Q: The target is a carrier domain-containing protein from a Flavobacteriales bacterium.

Target sequence: MSLNEVTLRERVRAALAPRLAEMGLTQADVGDGMSLTQSGVLDSFALMELIGGLEQALGVELDFEAIEPERITTVKGLASAFAQALAA

Starting nanobody, numbered sequentially along its chain: EVQLVESGGGLVQAGGFLRLSCELRGSTISGKYIAWFRQAPGKEREFVAGMSSSATYAEFVKGRFTISRDNAKSTVYLQMSSLKPEDTAIYFCARVRVLFGRIFVLPDTYWGRGTQVTVSS

The two are predicted to dock like this:
Amino acid sequence: MSLNEVTLRERVRAALAPRLAEMGLTQADVGDGMSLTQSGVLDSFALMELIGGLEQALGVELDFEAIEPERITTVKGLASAFAQALAA
Amino acid sequence: EVQLVESGGGLVQAGGFLRLSCELRGSTISGKYIAWFRQAPGKEREFVAGMSSSATYAEFVKGRFTISRDNAKSTVYLQMSSLKPEDTAIYFCARVRVLFGRIFVLPDTYWGRGTQVTVSS
């Protein structure tokens, strides 16, 4: 895992923190490969808002037509997608 | 600053033609989903057509409208034909996001000011 991806996982987890607190959950409750949507942590609108906030903070937009939707439903997948977008 | 500018609206008789343009300023349209919506008086905005790499149309369009894009000009077009009085509305373009086959109109969605289309019988 690259240094860039380690930092990006941290960014994704920081963005999740308010939602986890609302649910009475901690970062330990959320594995890097856990589906945020199937687990009920985020609905699809909340996921899109999370992605949009990260895009604005990082200055890059993900190409949803180029990415399998399941990839961006996890901390790991989001971090890798953003790492790829930033490298381009 | 990112801005959408609609043009090409006007008054036309039923059965007529119009071509609407939507120019994205301050950014490229490459890789972005741009959609046309319309709003008749007293009604909510409704989706008409949208496009990134492929086009999607509302059912009421039924082959009468064609959406296209020119990435070099950062412009999306809506070619309207067989116009009906029911098509009378203000037409808006917007950058929206599409994920899981759904259109998301987020609070920071870029909207144009709209262009009036009036179809007389």

All structures and binding effects here are computed predictions, with no experimental test behind them.

The first candidate carries p.Ser52Gln in CDR2 and p.Arg102Lys in CDR3. What happens?

A: Binder Ser52 starts out hydrogen bonded to target Glu65, and binder Arg102 to target Ser44. The pair brings a predicted gain and becomes the working design. Gln52 hydrogen bonds to target Asp63 while resting against Glu65, probably thanks to its longer reach, and Lys102 only grazes Ser44. Binder Ser53 gains a backbone hydrogen bond to Glu65, while binder Phe100 loses target Leu47.

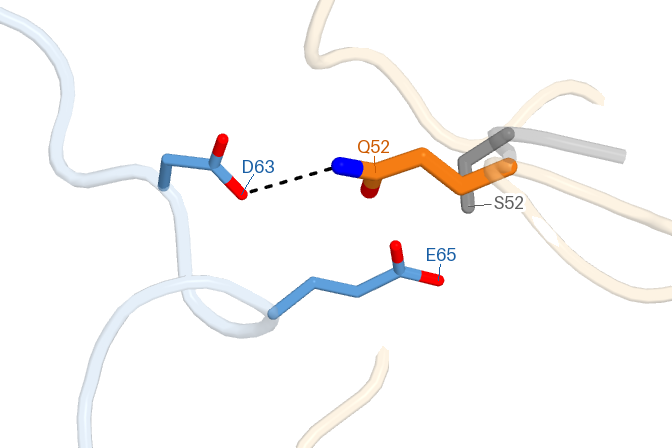
The p.Ser52Gln swap beside target Asp63 and Glu65, with the old side chain gray, the new one orange and target residues blue. Here and below, any dashes link polar atoms that lie close in one sampled model; a bond that most other predictions lack is treated as absent in the text.

Q: What about adding p.Gly31Asn, p.Lys102Asn and p.Pro107Ser?

A: The original residues lightly touch target Asp63, Ser44 and Phe45, respectively. This candidate ranks far worse and has no reliable bound pose. Such faint contacts do not explain the loss, though replacing flexible glycine and rigid proline could reshape the loops.

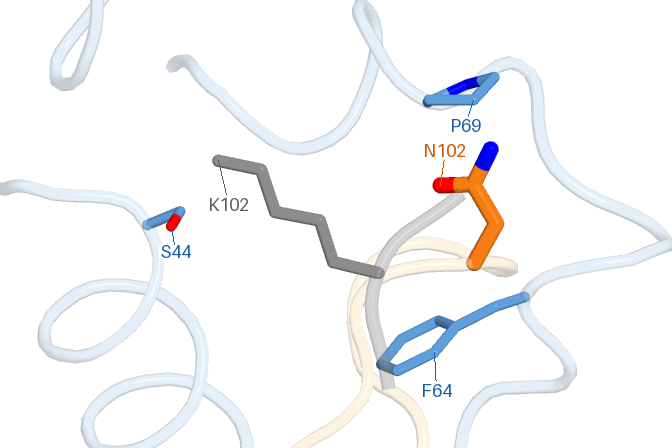
The p.Lys102Asn swap, overlaid on the earlier pose, near target Ser44, Phe64 and Pro69.

Q: How do p.Ser54Glu, p.Leu99Ser and p.Phe104Leu fare?

A: Binder Ser54 just brushes target Glu65. In CDR3, Leu99 sits against target Met48, Phe64, Pro69 and Ile72, and Phe104 against target Ser44, Phe45 and Met48. The swaps are predicted to diminish binding sharply, and the nanobody cannot be placed with confidence. Stripping hydrophobic bulk from this helical surface is a plausible cause, as is adding negative charge near Glu65.

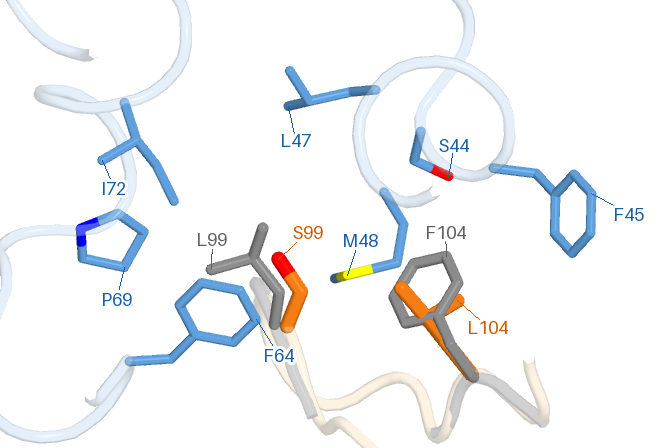
The p.Leu99Ser and p.Phe104Leu swaps, overlaid on the earlier pose, near target Phe45, Met48, Phe64 and Ile72.

Q: And p.Leu99Phe with p.Phe104Ile?

A: These replace the same two residues that share target Met48. The result is a large predicted loss, with no dependable pose to inspect. Both new side chains are hydrophobic, so shape probably matters as well as greasiness, although neither swap can be blamed separately.

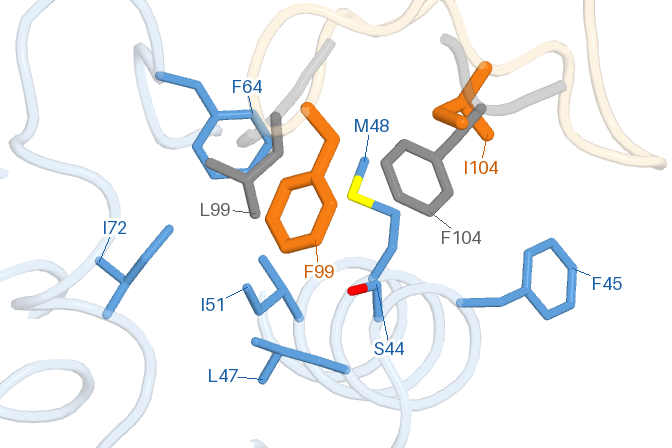
The p.Leu99Phe and p.Phe104Ile swaps among target Phe45, Leu47, Met48, Ile51, Phe64 and Ile72.

Q: What if p.Phe104Ile comes with p.Val98Gly instead?

A: Binder Val98 makes only glancing contact with target Phe64, while Phe104 covers target Ser44, Phe45 and Met48. This candidate is expected to be a much weaker binder, and its placement is uncertain. Isoleucine may be a poor substitute for the flat ring, but glycine could also loosen CDR3.

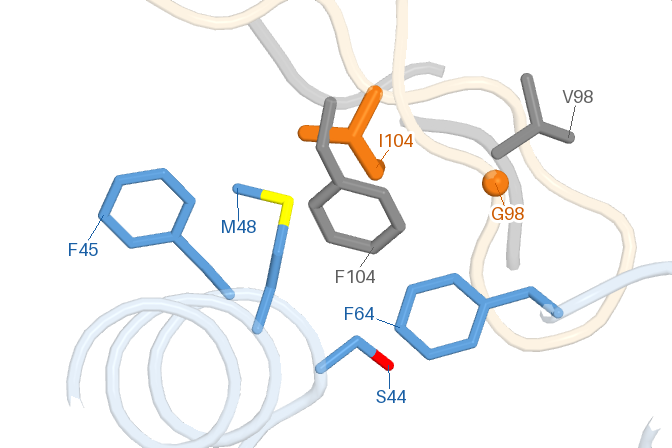
The p.Phe104Ile and p.Val98Gly swaps near target Ser44, Phe45, Met48 and Phe64.

Q: What does p.Phe100Leu do alone?

A: Phe100, in CDR3, leans on target Pro69. The swap is predicted to be advantageous and joins the working design. Leu100 touches both Pro69 and target Thr73. Its neighbor Leu99 leaves Pro69 and picks up target Leu47 and Ile51, while binder Leu106 eases away from target Met48. The smaller side chain may let the loop settle more snugly against the hydrophobic face of the helices.

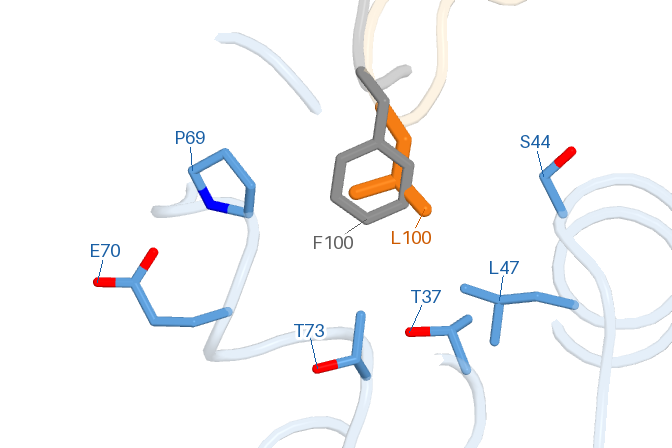
The p.Phe100Leu swap near target Leu47, Pro69 and Thr73.

Q: How about p.Gly31Pro, p.Ser53Asp and p.Asp108Asn?

A: Binder Gly31 and Asp108 have no consistent target contact here, whereas Ser53 hydrogen bonds to target Glu65. The combination is predicted to be very damaging, and no trustworthy pose emerges. Aspartate might repel Glu65, and proline might strain CDR1, but this candidate cannot separate the effects.

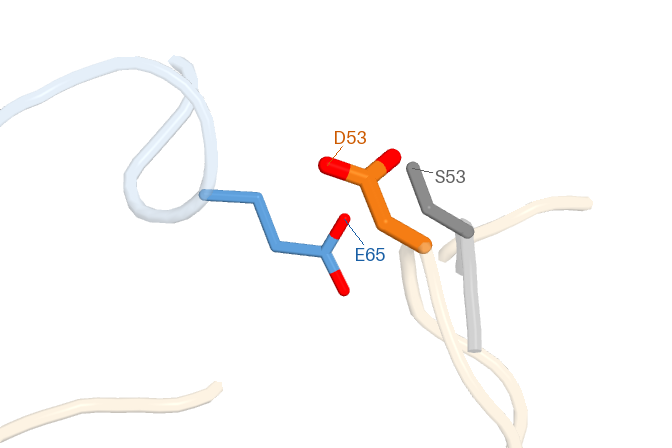
The p.Ser53Asp swap, overlaid on the earlier pose, beside target Glu65.

Q: What comes of p.Ser53Tyr with p.Leu106Phe?

A: Binder Ser53 has its hydrogen bonds to target Glu65, and Leu106 skims target Met48. The candidate ranks worse than the working design. Tyr53 lies against target Asp63 and Glu65 and hydrogen bonds to Asp63, but the bonds to Glu65 are gone. Phe106 finds no lasting partner. The new tyrosine contacts apparently fail to repay what the two positions give up.

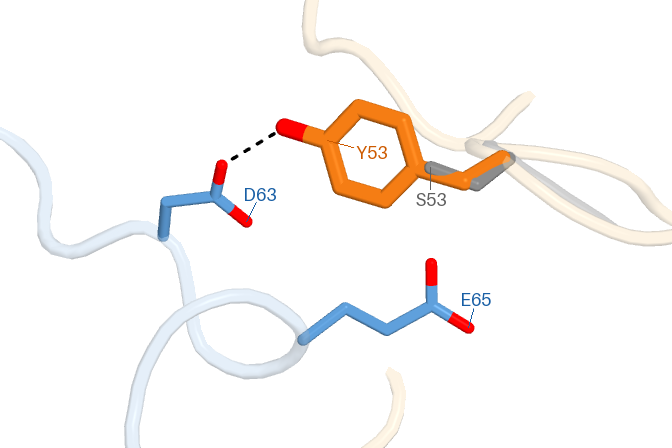
The p.Ser53Tyr swap beside target Asp63 and Glu65.

Q: And p.Gln52Ser, which restores the starting residue?

A: Binder Gln52 hydrogen bonds to target Asp63 and lies along Glu65. Reverting it gives a predicted loss, so glutamine stays. Serine regains its bond to Glu65 but no longer engages Asp63. This lone swap supports a contribution from glutamine itself, probably because it is long enough to span both acidic residues.

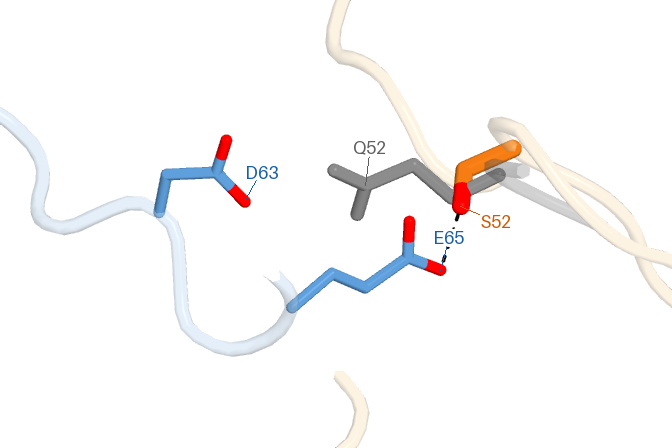
The p.Gln52Ser swap beside target Asp63 and Glu65.

Q: What is the prediction for p.Tyr33Phe, p.Lys102Glu and p.Asp108Asn?

A: In the working design, Lys102 hydrogen bonds to target Ser44, while Tyr33 and Asp108 make no regular contact with the target. This candidate is expected to be a stronger binder, and all three swaps carry forward. Glu102 keeps the Ser44 bond despite the reversed charge, which makes sense because a serine hydroxyl can donate or accept. Phe33 and Asn108 stay off the target, and binder Leu106 settles back onto target Met48. The contacts do not reveal which swap is responsible.

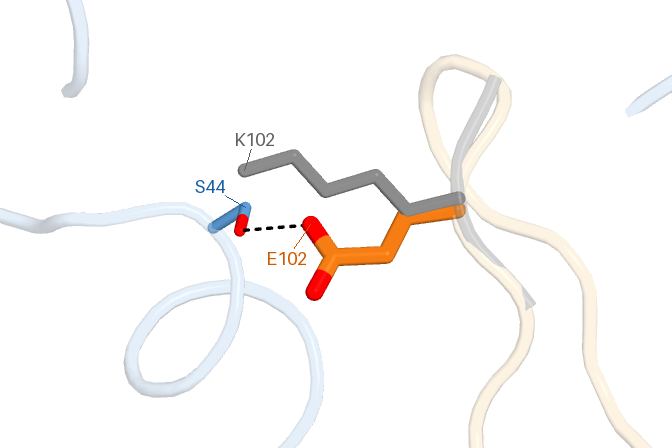
The p.Lys102Glu swap beside target Ser44.

Q: From there, what about p.Gly31Pro, p.Ser53Asp and p.Thr56Ile?

A: Binder Gly31 grazes target Asp63, Ser53 bonds to target Glu65, and Thr56 has no stable contact. The predicted loss is large, leaving no credible bound arrangement. The proline and aspartate recur from an earlier low-ranking candidate with a different third swap, which casts suspicion on that shared pair.

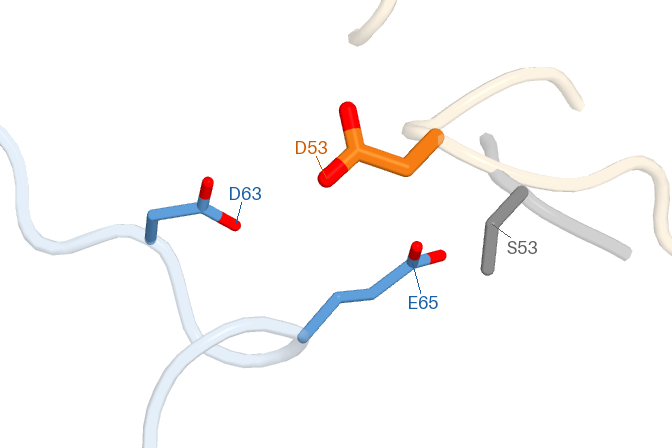
The p.Ser53Asp swap near target Asp63 and Glu65.

Q: What does p.Ser53Asp do by itself?

A: It replaces the small, neutral serine that hydrogen bonds to target Glu65, and it is predicted to diminish binding. Asp53 retains the backbone hydrogen bond but loses the other, and its negative charge sits close to that of Glu65. Repulsion and the missing bond are the likely costs.

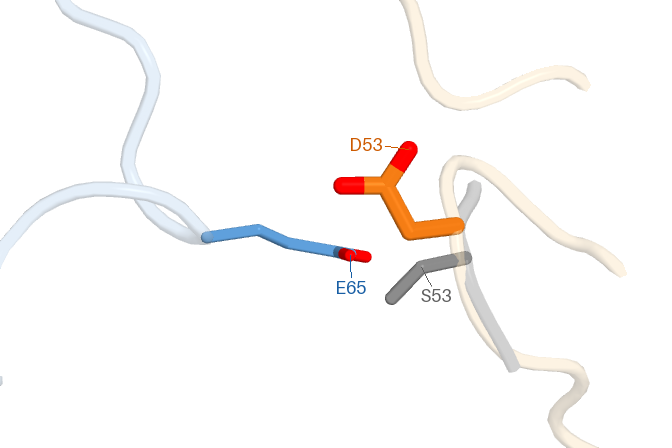
The p.Ser53Asp swap beside target Glu65.

Q: And p.Gly31Pro plus p.Ser53Asp, with nothing else?

A: Again, binder Gly31 lightly meets target Asp63, and Ser53 bonds to target Glu65. This candidate ranks far worse, a bigger drop than with aspartate alone. Pro31 has no persistent contact, and Asp53 remains near Glu65 without even the backbone bond. Proline therefore seems to add a cost in this setting, perhaps by restricting the CDR1 backbone.

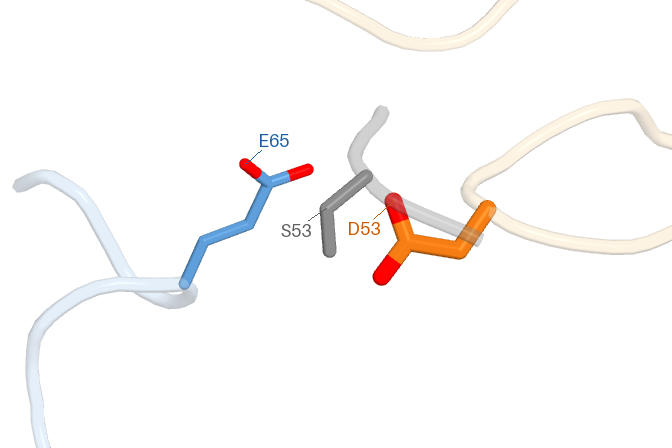
The p.Ser53Asp swap with target Glu65.

Q: How do p.Leu100Tyr and p.Glu102Thr compare with the working design?

A: Binder Leu100 nestles against target Pro69, Ile72 and Thr73, and Glu102 bonds to target Ser44. Replacing them is predicted to be highly damaging. Tyr100 keeps only Pro69, Thr102 loses touch with the target, and binder Leu99 comes away from target Leu47, Ile51 and Phe64. Binder Lys32 gains a salt bridge to target Glu61 and binder Leu106 reaches target Phe45, apparently without compensating. The bulky ring may displace the loop, though the lost Ser44 bond could also matter.

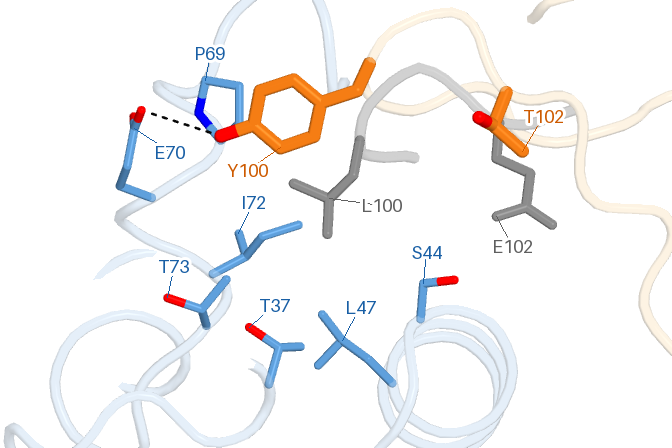
The p.Leu100Tyr and p.Glu102Thr swaps near target Ser44, Pro69, Ile72 and Thr73.

Q: What about p.Ser54Met, p.Arg97Ser and p.Glu102Phe?

A: Binder Ser54 hardly meets target Glu65, and Glu102 bonds to target Ser44. Arg97, in CDR3, lies against target Met48 and Phe64, forms a salt bridge with target Glu55 and hydrogen bonds to the backbone of target Leu62. The candidate is expected to be a far weaker binder, with no convincing pose. Serine lacks arginine's reach and charge, making that swap a likely contributor, though it is not isolated.

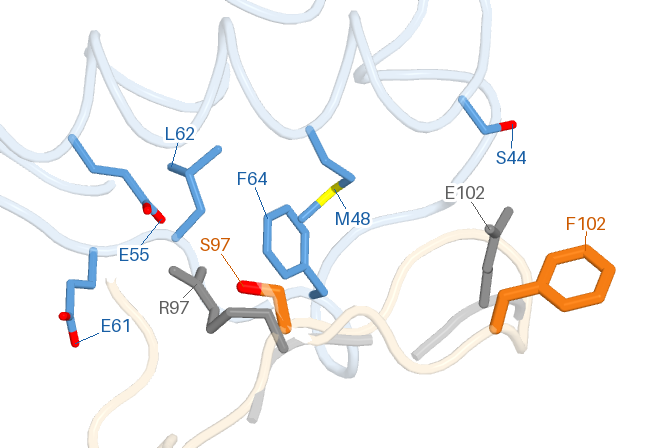
The p.Arg97Ser and p.Glu102Phe swaps near target Ser44, Met48, Glu55, Leu62 and Phe64.

Q: What happens with p.Leu100Ile?

A: This exchanges the leucine on target Pro69, Ile72 and Thr73 for its isomer, and the outcome is a large predicted loss. Ile100 holds only Pro69, and binder Leu99 again loses target Leu47, Ile51 and Phe64, although binder Lys32 pairs with target Glu61. Isoleucine branches closer to the backbone, which may keep the loop from seating. Since phenylalanine also ranks below leucine, this position appears to select for shape.

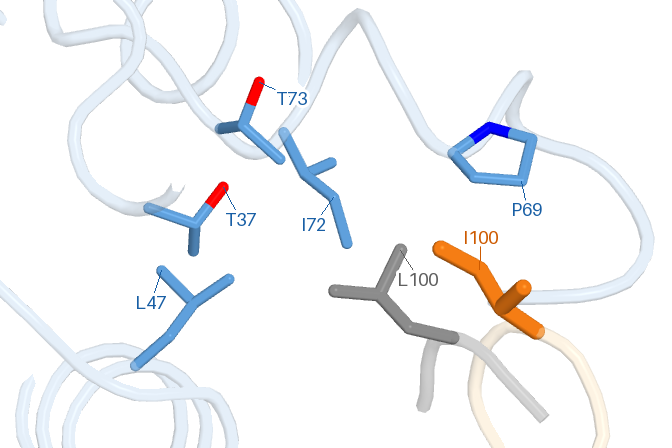
The p.Leu100Ile swap near target Leu47, Pro69, Ile72 and Thr73.

Q: And p.Gly31Ser with p.Leu99Phe?

A: Binder Gly31 brushes target Asp63, while Leu99 fits among target Leu47, Met48, Ile51, Phe64 and Ile72. The candidate ranks worse. Ser31 rests on Asp63 and hydrogen bonds to it, but Phe99 trades Ile51 and Phe64 for target Pro69. Binder Arg97, Leu100 and Glu102 lose contacts with target Met48, Thr73 and Ser44, respectively, while binder Lys32 and Leu106 gain target Glu61 and Phe45. The larger ring plausibly shifts CDR3, outweighing the added contacts.

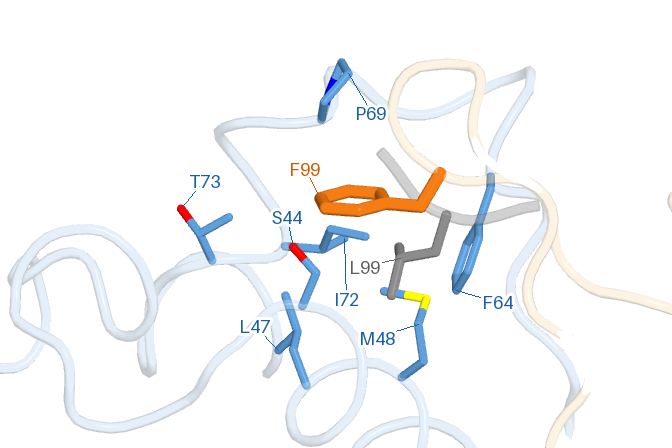
The p.Leu99Phe swap among target Leu47, Met48, Phe64, Pro69 and Ile72.

Q: Which design ranks best overall?

A: It is the working design carrying p.Tyr33Phe, p.Ser52Gln, p.Phe100Leu, p.Arg102Glu and p.Asp108Asn. It ranks far better than the start, and its predicted interface is moderately confident.

Its sequence: EVQLVESGGGLVQAGGFLRLSCELRGSTISGKFIAWFRQAPGKEREFVAGMQSSATYAEFVKGRFTISRDNAKSTVYLQMSSLKPEDTAIYFCARVRVLLGEIFVLPNTYWGRGTQVTVSS

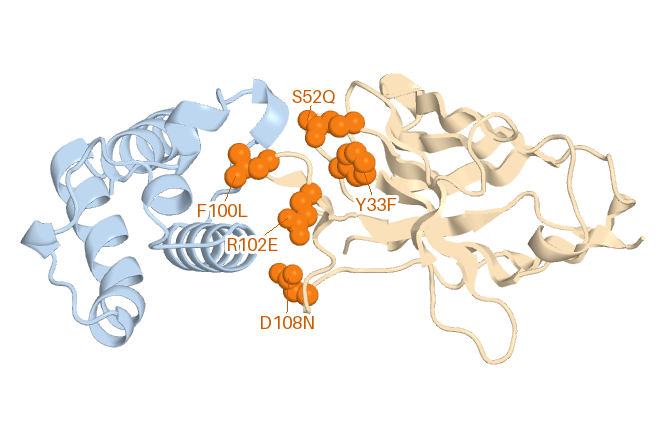
The whole final complex, with the target pale blue, the binder pale orange and side chains that differ from the start as orange spheres.

Q: What does this target want from a binder?

A: The predictions favor a closely fitted hydrophobic CDR3. That means leucine at binder position 99 against target Leu47, Met48, Ile51, Phe64 and Ile72, and leucine at 100 against target Pro69, Ile72 and Thr73. Binder Phe104 and Leu106 complete the cover over Met48, while binder Arg95 and Arg97 form salt bridges with target Glu55 in the case of Arg97 and Glu61 in the case of Arg95. These four look worth keeping, though none is varied alone.

Around that core, the predictions favor neutral hydrogen bonders, binder Gln52 and Ser53, facing the target's acidic Asp63 and Glu65, plus a long polar side chain at 102 that reaches target Ser44. They disfavor aspartate at 53, especially alongside proline at 31, and isoleucine or aromatic rings at 100. On the less direct evidence of combined swaps, they also discourage shrinking 97 or 104 and resizing 99.